# Designing a minibinder for a flavin reductase family protein

The target, a flavin reductase family protein: MKKSFGAKALIFPTPVWCVGSYDTNGNPNVMTIAWGGICCSKPPCVTVSLRKATYTYGNIMERQAYTLSVPSEKYVQEADYFGIASGREVNKFTETNLTPVKSELVDAPYVGKFPMVLECKLIHHPPLSPHESLSEHLTQKANS

The starting binder: DRIEVRTFDDVLALAEKLARRNFPGEPAEAEAAYERGKRLLEEAQAQLEAAGIPEKERIKMLELILLSYMAQVNQARNQ

This is the structural model for those sequences.
Amino acid sequence: MKKSFGAKALIFPTPVWCVGSYDTNGNPNVMTIAWGGICCSKPPCVTVSLRKATYTYGNIMERQAYTLSVPSEKYVQEADYFGIASGREVNKFTETNLTPVKSELVDAPYVGKFPMVLECKLIHHPPLSPHESLSEHLTQKANS
Amino acid sequence: DRIEVRTFDDVLALAEKLARRNFPGEPAEAEAAYERGKRLLEEAQAQLEAAGIPEKERIKMLELILLSYMAQVNQARNQ
């Protein structure tokens, strides 16, 4: 039997992506999001929704680039941590003993041990929203 | 500190840990998040078991379902 939740921003399961970015000093950061998805096939594009106040939002606006690393079940605890800690305060890679890897295609790091990454350039962000969407991934890599 | 997850009870223990970590100093909110997550996981476990999915694979799927749930809870809190 179905029950209404009303109009809420709750859909599950969703893709979970860990957003990689460099700050202005070149320090790597990572942040887990639930509000992302594929939005275009040609060119291949994704959107992510980030609050303007997040460290990641500022990093992406400066660098015009980010990655989306897909965690495996082995790293659920670390991926959850990436979503609750602030990169303004800690180096999340050091705290989790996970290795940031510099992308060769975009100016952003990704999580080396995660099985899959999308390397993205920022091409559009809608104005007039408390959240901003980002789009276009340029490549998809998989570890196996 | 790290929970090794092998059984459904371990998935529930992980869910409780993550709910508490996501709502520090907010025990009522942590409990509500855990109880909702527990119901979601119990329903998913039952469906996966009825579909004949072996336990090892069910546990992996449940860990990822838990991560998706927790990521949505966290992002909705305006982090």

Every structure and outcome here is computed by a prediction model, and real binding may differ.

## Round 1: L18V + E63F + L64P

The binder's L18, in helix 1, rests against the target's D80, while E63 and L64, in helix 3, lean on the target's E73. Should the binder carry all three changes, its predicted affinity falls sharply.

The model can no longer place it reliably. Proline breaks helices, making L64P a natural suspect, though the other changes may contribute.

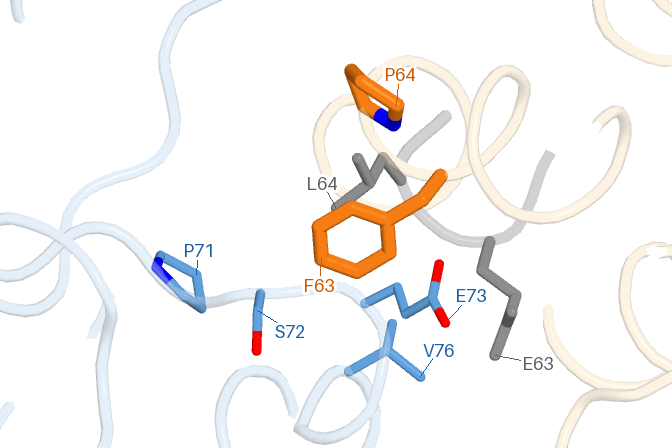
E63F and L64P near the target's E73 and V76, with old side chains in gray, new ones in orange and target residues in blue. Here and below, any dashes link polar atoms that lie close in one sampled model; only those that persist from model to model count as bonds in the text.

## Round 2: E4D + E26R

The binder's E4 and E26 sit in loops and make no lasting contact with the target. The expected effect on affinity is negligible.

Their replacements stay clear too, which probably explains why even a charge reversal is tolerated. The starting design stays.

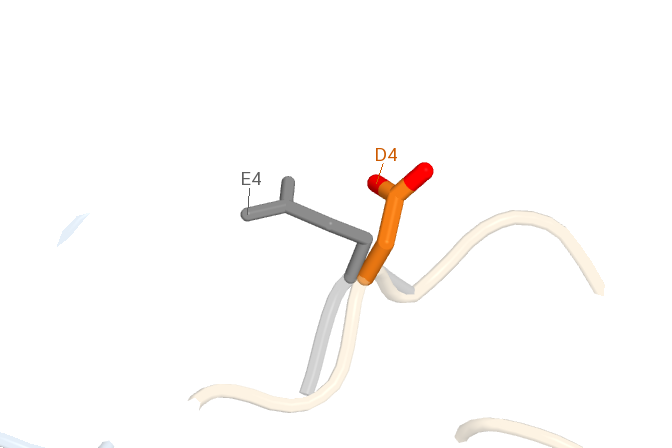
E4D, with no target residue close enough to show.

## Round 3: L18A + L67K

The binder's L18 touches the target's D80, and L67, in helix 3, nestles among the target's V16, P71, V76, A79 and D80. Taken together, these changes appear to strongly disfavor binding in the model.

No convincing complex forms. Lysine would bring a charge into a mostly greasy pocket, and alanine would leave a gap beside it. Either could be costly.

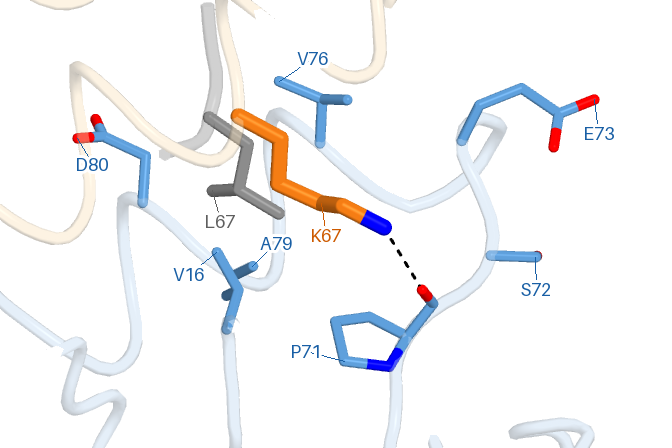
L67K among the target's V16, P71, V76, A79 and D80.

## Round 4: L18D + K60E + S68T

The binder's L18 meets the target's D80. In helix 3, K60 lies against the target's E73, and S68 hydrogen-bonds to the target's T14. Judged against the best design so far, the predicted effect on binding is a large reduction.

The new D18 and E60 put negative charges beside D80 and E73, inviting repulsion. T68 touches the target's F12 and V16 but loses the bonds to T14, and helix 1 loosens its hold on the target's Q77. All three changes could share the blame.

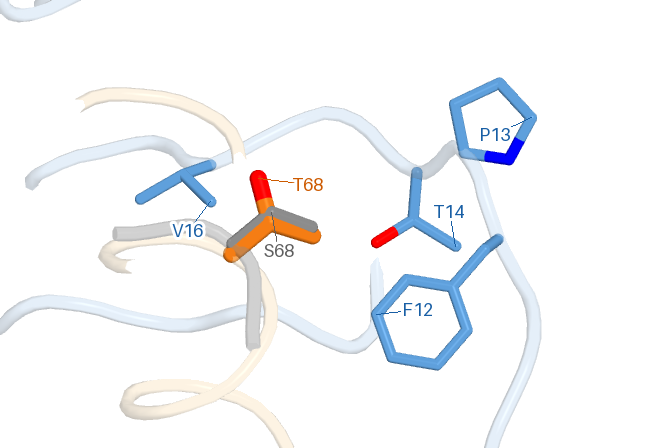
S68T beside the target's F12, P13, T14 and V16.

## Round 5: K17L + R21F + K60Y

In helix 1, the binder's K17 and R21 hydrogen-bond to the target's Q77. R21 also forms a salt bridge with the target's D80 and lies along Y81 and I84, while the binder's K60 touches E73. For this trio, the model expects binding to fall steeply.

The binder's position becomes uncertain. Removing these positive charges plausibly weakens its match to an acidic surface.

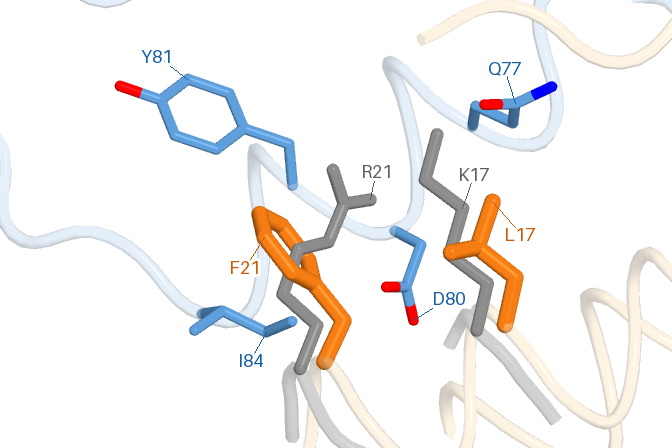
R21F and K17L near the target's Q77, D80, Y81 and I84.

## Round 6: A71G + Q72F

In helix 3, the binder's A71 touches the target's V16 and A34. Q72 hydrogen-bonds to the target's I11 backbone and T14, and rests on F12 and A34. Carrying both changes, the binder is predicted to bind less well.

G71 only grazes A34, and F72 keeps just the F12 contact. The binder's Q79 reaches the target's A9 and L10, but apparently cannot make up for lost hydrogen bonds and packing. Glycine may also loosen the helix.

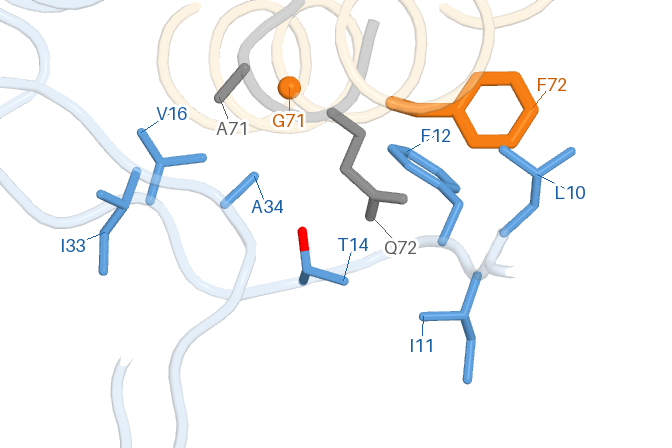
Q72F and A71G near the target's I11, F12, T14, V16 and A34.

## Round 7: S68A + Q75L

The binder's S68 bonds to the target's T14. Further along helix 3, Q75 hydrogen-bonds to the backbone of the target's A34, W35 and S49. With both replaced, predicted affinity drops a long way.

A68 merely brushes the target's V16, and L75 lies against A34 and W35 without the bonds. Neither side chain can hydrogen-bond, so polar groups on the target are probably left without partners.

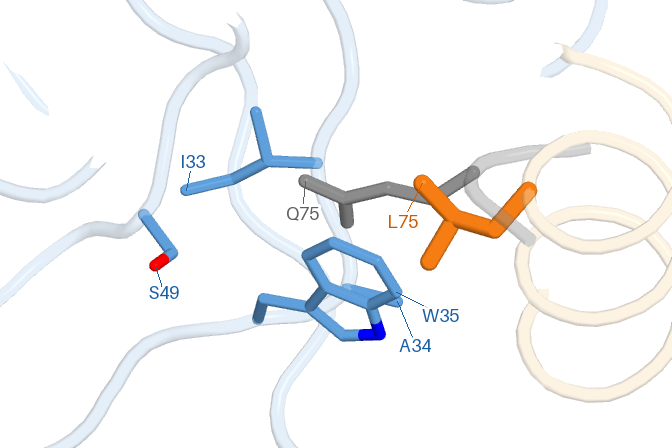
Q75L beside the target's I33, A34, W35 and S49.

## Round 8: E63Q + N74R

In helix 3, the binder's E63 leans on the target's E73, and N74 hydrogen-bonds to the backbone of the target's G83. The expected effect on affinity is beneficial.

R74 keeps that bond, adds a salt bridge to the target's D80 and settles against G83 and I84. Q63 still touches E73, now without a like charge. Both changes suit an acidic surface, so either may explain the gain. This becomes the best design so far, and later rounds build on it.

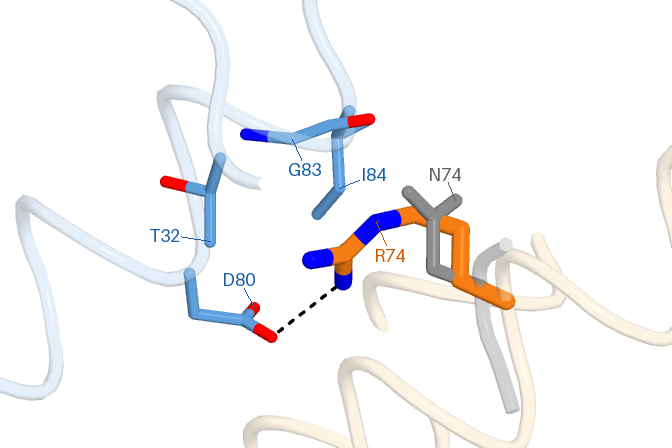
N74R near the target's T32, D80, G83 and I84.

## Round 9: L18K + R21A

The binder's L18 and R21 both meet the target's D80, with R21 also reaching Q77, Y81 and I84. Taken as a pair, the changes appear highly unfavorable for predicted binding.

The model finds no dependable arrangement. A lysine near D80 sounds attractive, but it may fit poorly in leucine's place, and alanine cannot supply arginine's reach or charge.

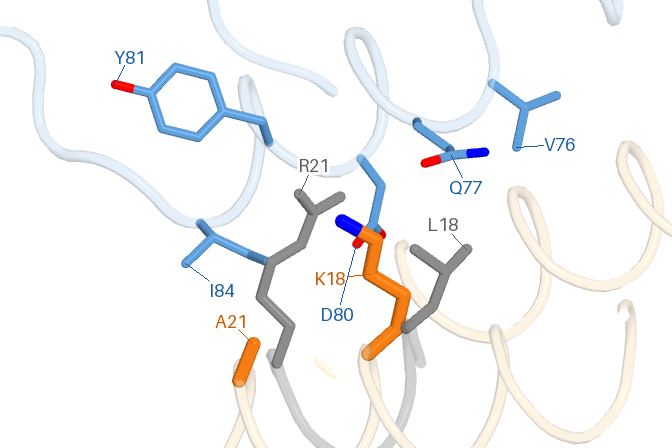
R21A and L18K near the target's Q77, D80, Y81 and I84.

## Round 10: L67I + N78E

The binder's L67 fills its pocket on the target, and N78, late in helix 3, bonds to the target's R51 through the backbone. Against the best design so far, the modelled effect on binding is a major reduction.

E78 keeps the backbone bond. I67 still touches the target's V16 and V76 but loses P71, A79 and D80, and the binder's Q75 lets go of S49. Isoleucine branches closer to the backbone than leucine, which may spoil the fit.

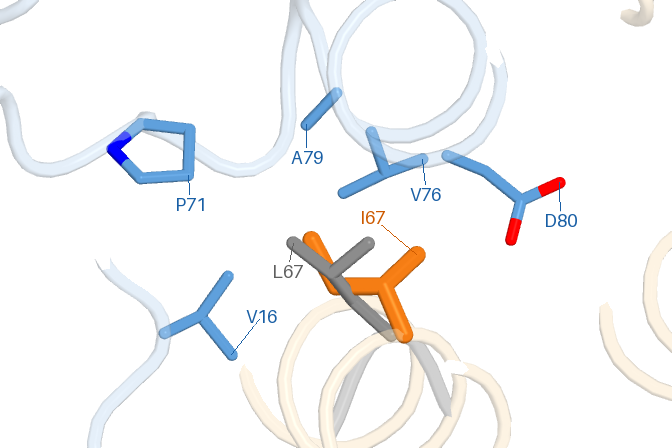
L67I among the target's V16, P71, V76, A79 and D80.

## Round 11: A76S + N78E

The binder's A76, in helix 3, just grazes the target's W35, and N78 has its backbone bond to R51. For this pair, the model expects binding to hold.

S76 hydrogen-bonds to the backbone of the target's A9, and E78 keeps its bond while leaning on R51. Neither is adopted. Since N78E is tolerated here, L67I is the likelier cause of the previous drop.

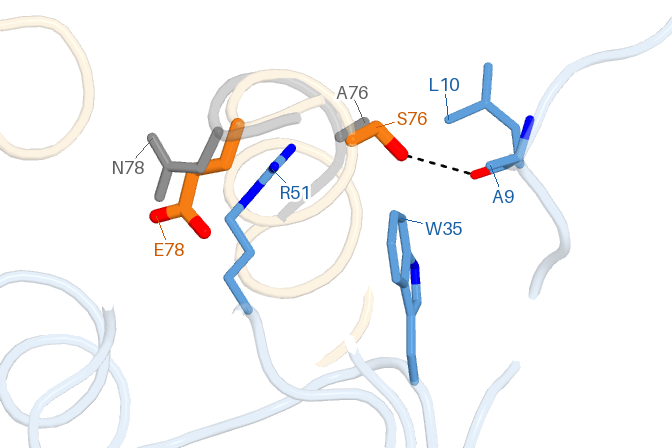
A76S and N78E near the target's A9, L10, W35 and R51.

## Round 12: R2M + N22Y + L67K

The binder's R2, in the opening loop, forms a salt bridge with the target's E78 and bonds to the K74 backbone. The binder's N22, in helix 1, bonds to D80 and touches I84, while L67 occupies its pocket. Carrying these changes, the binder is severely impaired in predicted binding.

As with the earlier L67K variant, no trustworthy complex emerges. Burying lysine may be the common problem, though R2M and N22Y also remove side chains that make polar contacts.

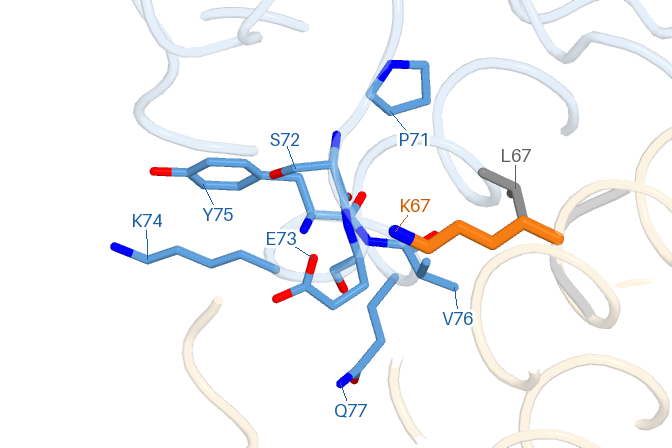
L67K near the target's P71, E73 and V76, with the variant laid onto the earlier design's pose.

## Round 13: L64T + S68L + N78Q

The binder's L64 lies against the target's S72 and E73, S68 bonds to T14, and N78 bonds to R51. Should the binder take these changes, its affinity is expected to plunge.

Q78 keeps the backbone bond, but T64 hardly reaches the target. L68 presses on the target's P13, T14 and V16 without hydrogen-bonding. Every replacement for S68 has lost the T14 bonds, suggesting that serine matters, although none was tested alone.

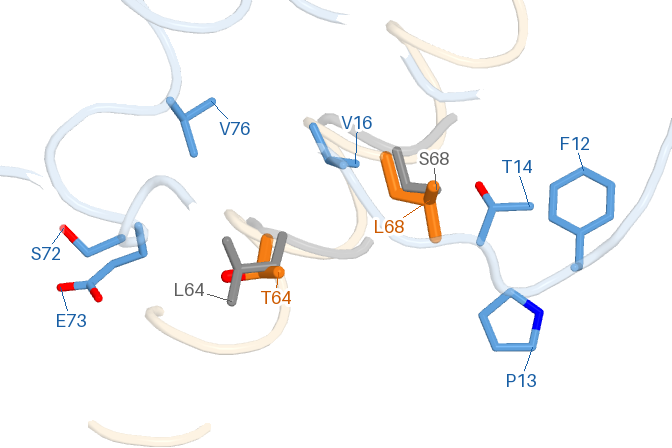
S68L and L64T near the target's P13, T14, V16, S72 and E73.

## Round 14: R36E + A44S + M61R

The binder's R36 and A44, in helix 2, and M61, in helix 3, have no consistent contact with the target. The predicted effect on affinity is favorable.

The new residues have none either, so contacts do not explain the gain. An effect on the binder's own fold is possible. All three changes carry forward in the new best design so far.

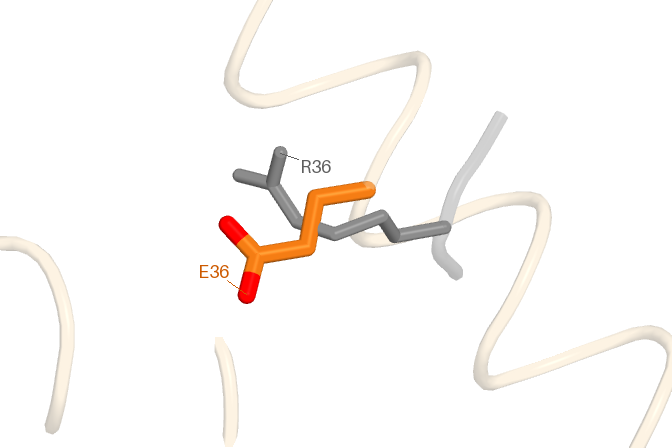
R36E, with no target residue within drawing range.

## Round 15: Q45N + A50G + Y69F

The binder's Q45 and A50, in helix 2, and Y69, in helix 3, do not regularly touch the target. Together, the changes appear neutral for predicted binding.

N45 and G50 remain clear, while F69 meets the target's F12. That aromatic contact brings no evident benefit, and the changes are set aside.

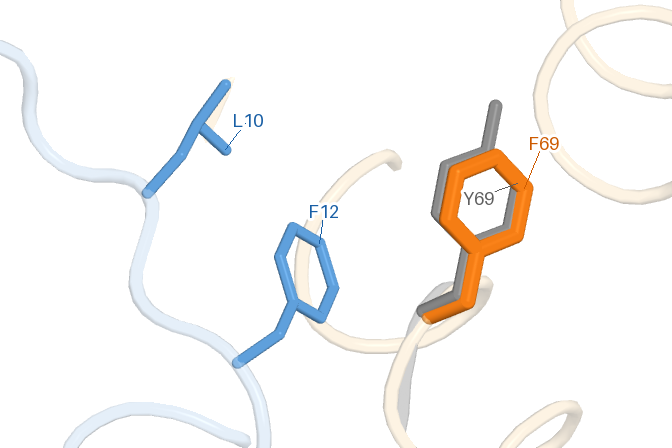
Y69F near the target's L10 and F12.

## Round 16: E31R + A50G

The binder's E31 and A50 lie in helix 2, outside the interface. Judged against the best design so far, the computed effect on binding is neutral.

Neither replacement engages the target, and neither is kept. Added positive charge seems to do little without a partner nearby.

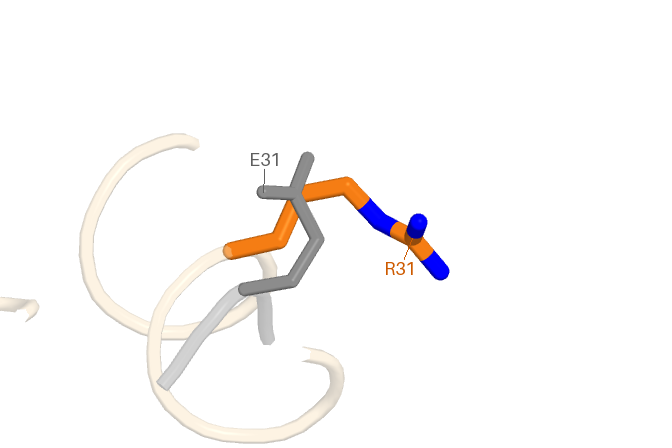
E31R, with no target residue near enough to draw.

## Round 17: E4D + Q45R + A50G

The binder's loop residue E4 and helix 2 residues Q45 and A50 all lack stable target contacts. For this combination, the model expects binding to stay about level.

The replacements also stay off the interface, consistent with earlier tolerance at these positions. They are not carried forward.

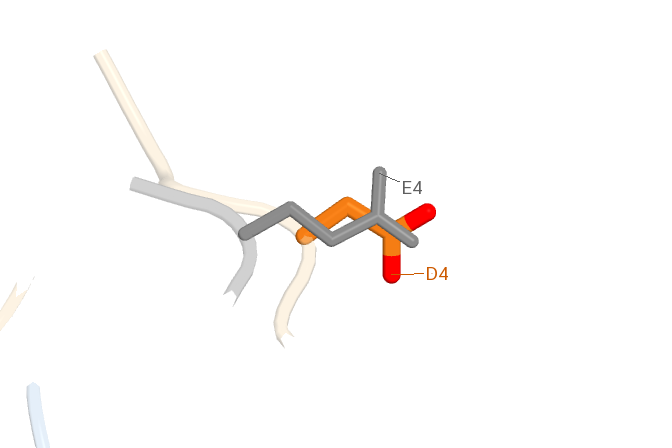
E4D, with no target residue close enough to appear.

## What this target wants from a binder

The best design overall comes from round 14 and carries R36E + A44S + M61R + E63Q + N74R. It is predicted to bind better than the starting design, with a confidently modelled interface.

Its sequence: DRIEVRTFDDVLALAEKLARRNFPGEPAEAEAAYEEGKRLLEESQAQLEAAGIPEKERIKRLQLILLSYMAQVRQARNQ

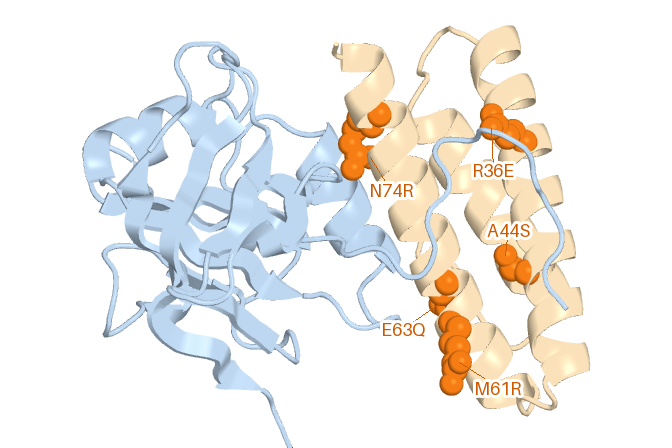
The final complex, with the target in pale blue, the binder in pale orange and side chains that differ from the start as orange spheres.

The predictions favor positive or neutral polar side chains facing the target's acidic E73, E78 and D80. The binder's R21 and R74 pair with D80, R2 pairs with E78, and K60 and Q63 lie against E73. The binder's K17 and N22 add hydrogen bonds to Q77 and D80.

They also favor leucine at binder position 67, in the pocket lined by the target's V16, P71, V76 and A79, with L18 and L64 packing nearby. Further along helix 3, the preferred pattern is a small hydroxyl at S68 for the target's T14, A71 and Q72 against A34, and glutamine at 75 to bond with the backbone of A34, W35 and S49.

Because changes came in groups, these individual preferences are inferences. The predictions argue against acids beside the target's acids, charge or a different branching pattern at binder position 67, proline or glycine in the contacting stretch of helix 3, and greasy replacements for hydrogen-bonding side chains. Positions away from the interface are mostly forgiving, though they can still shift predicted binding.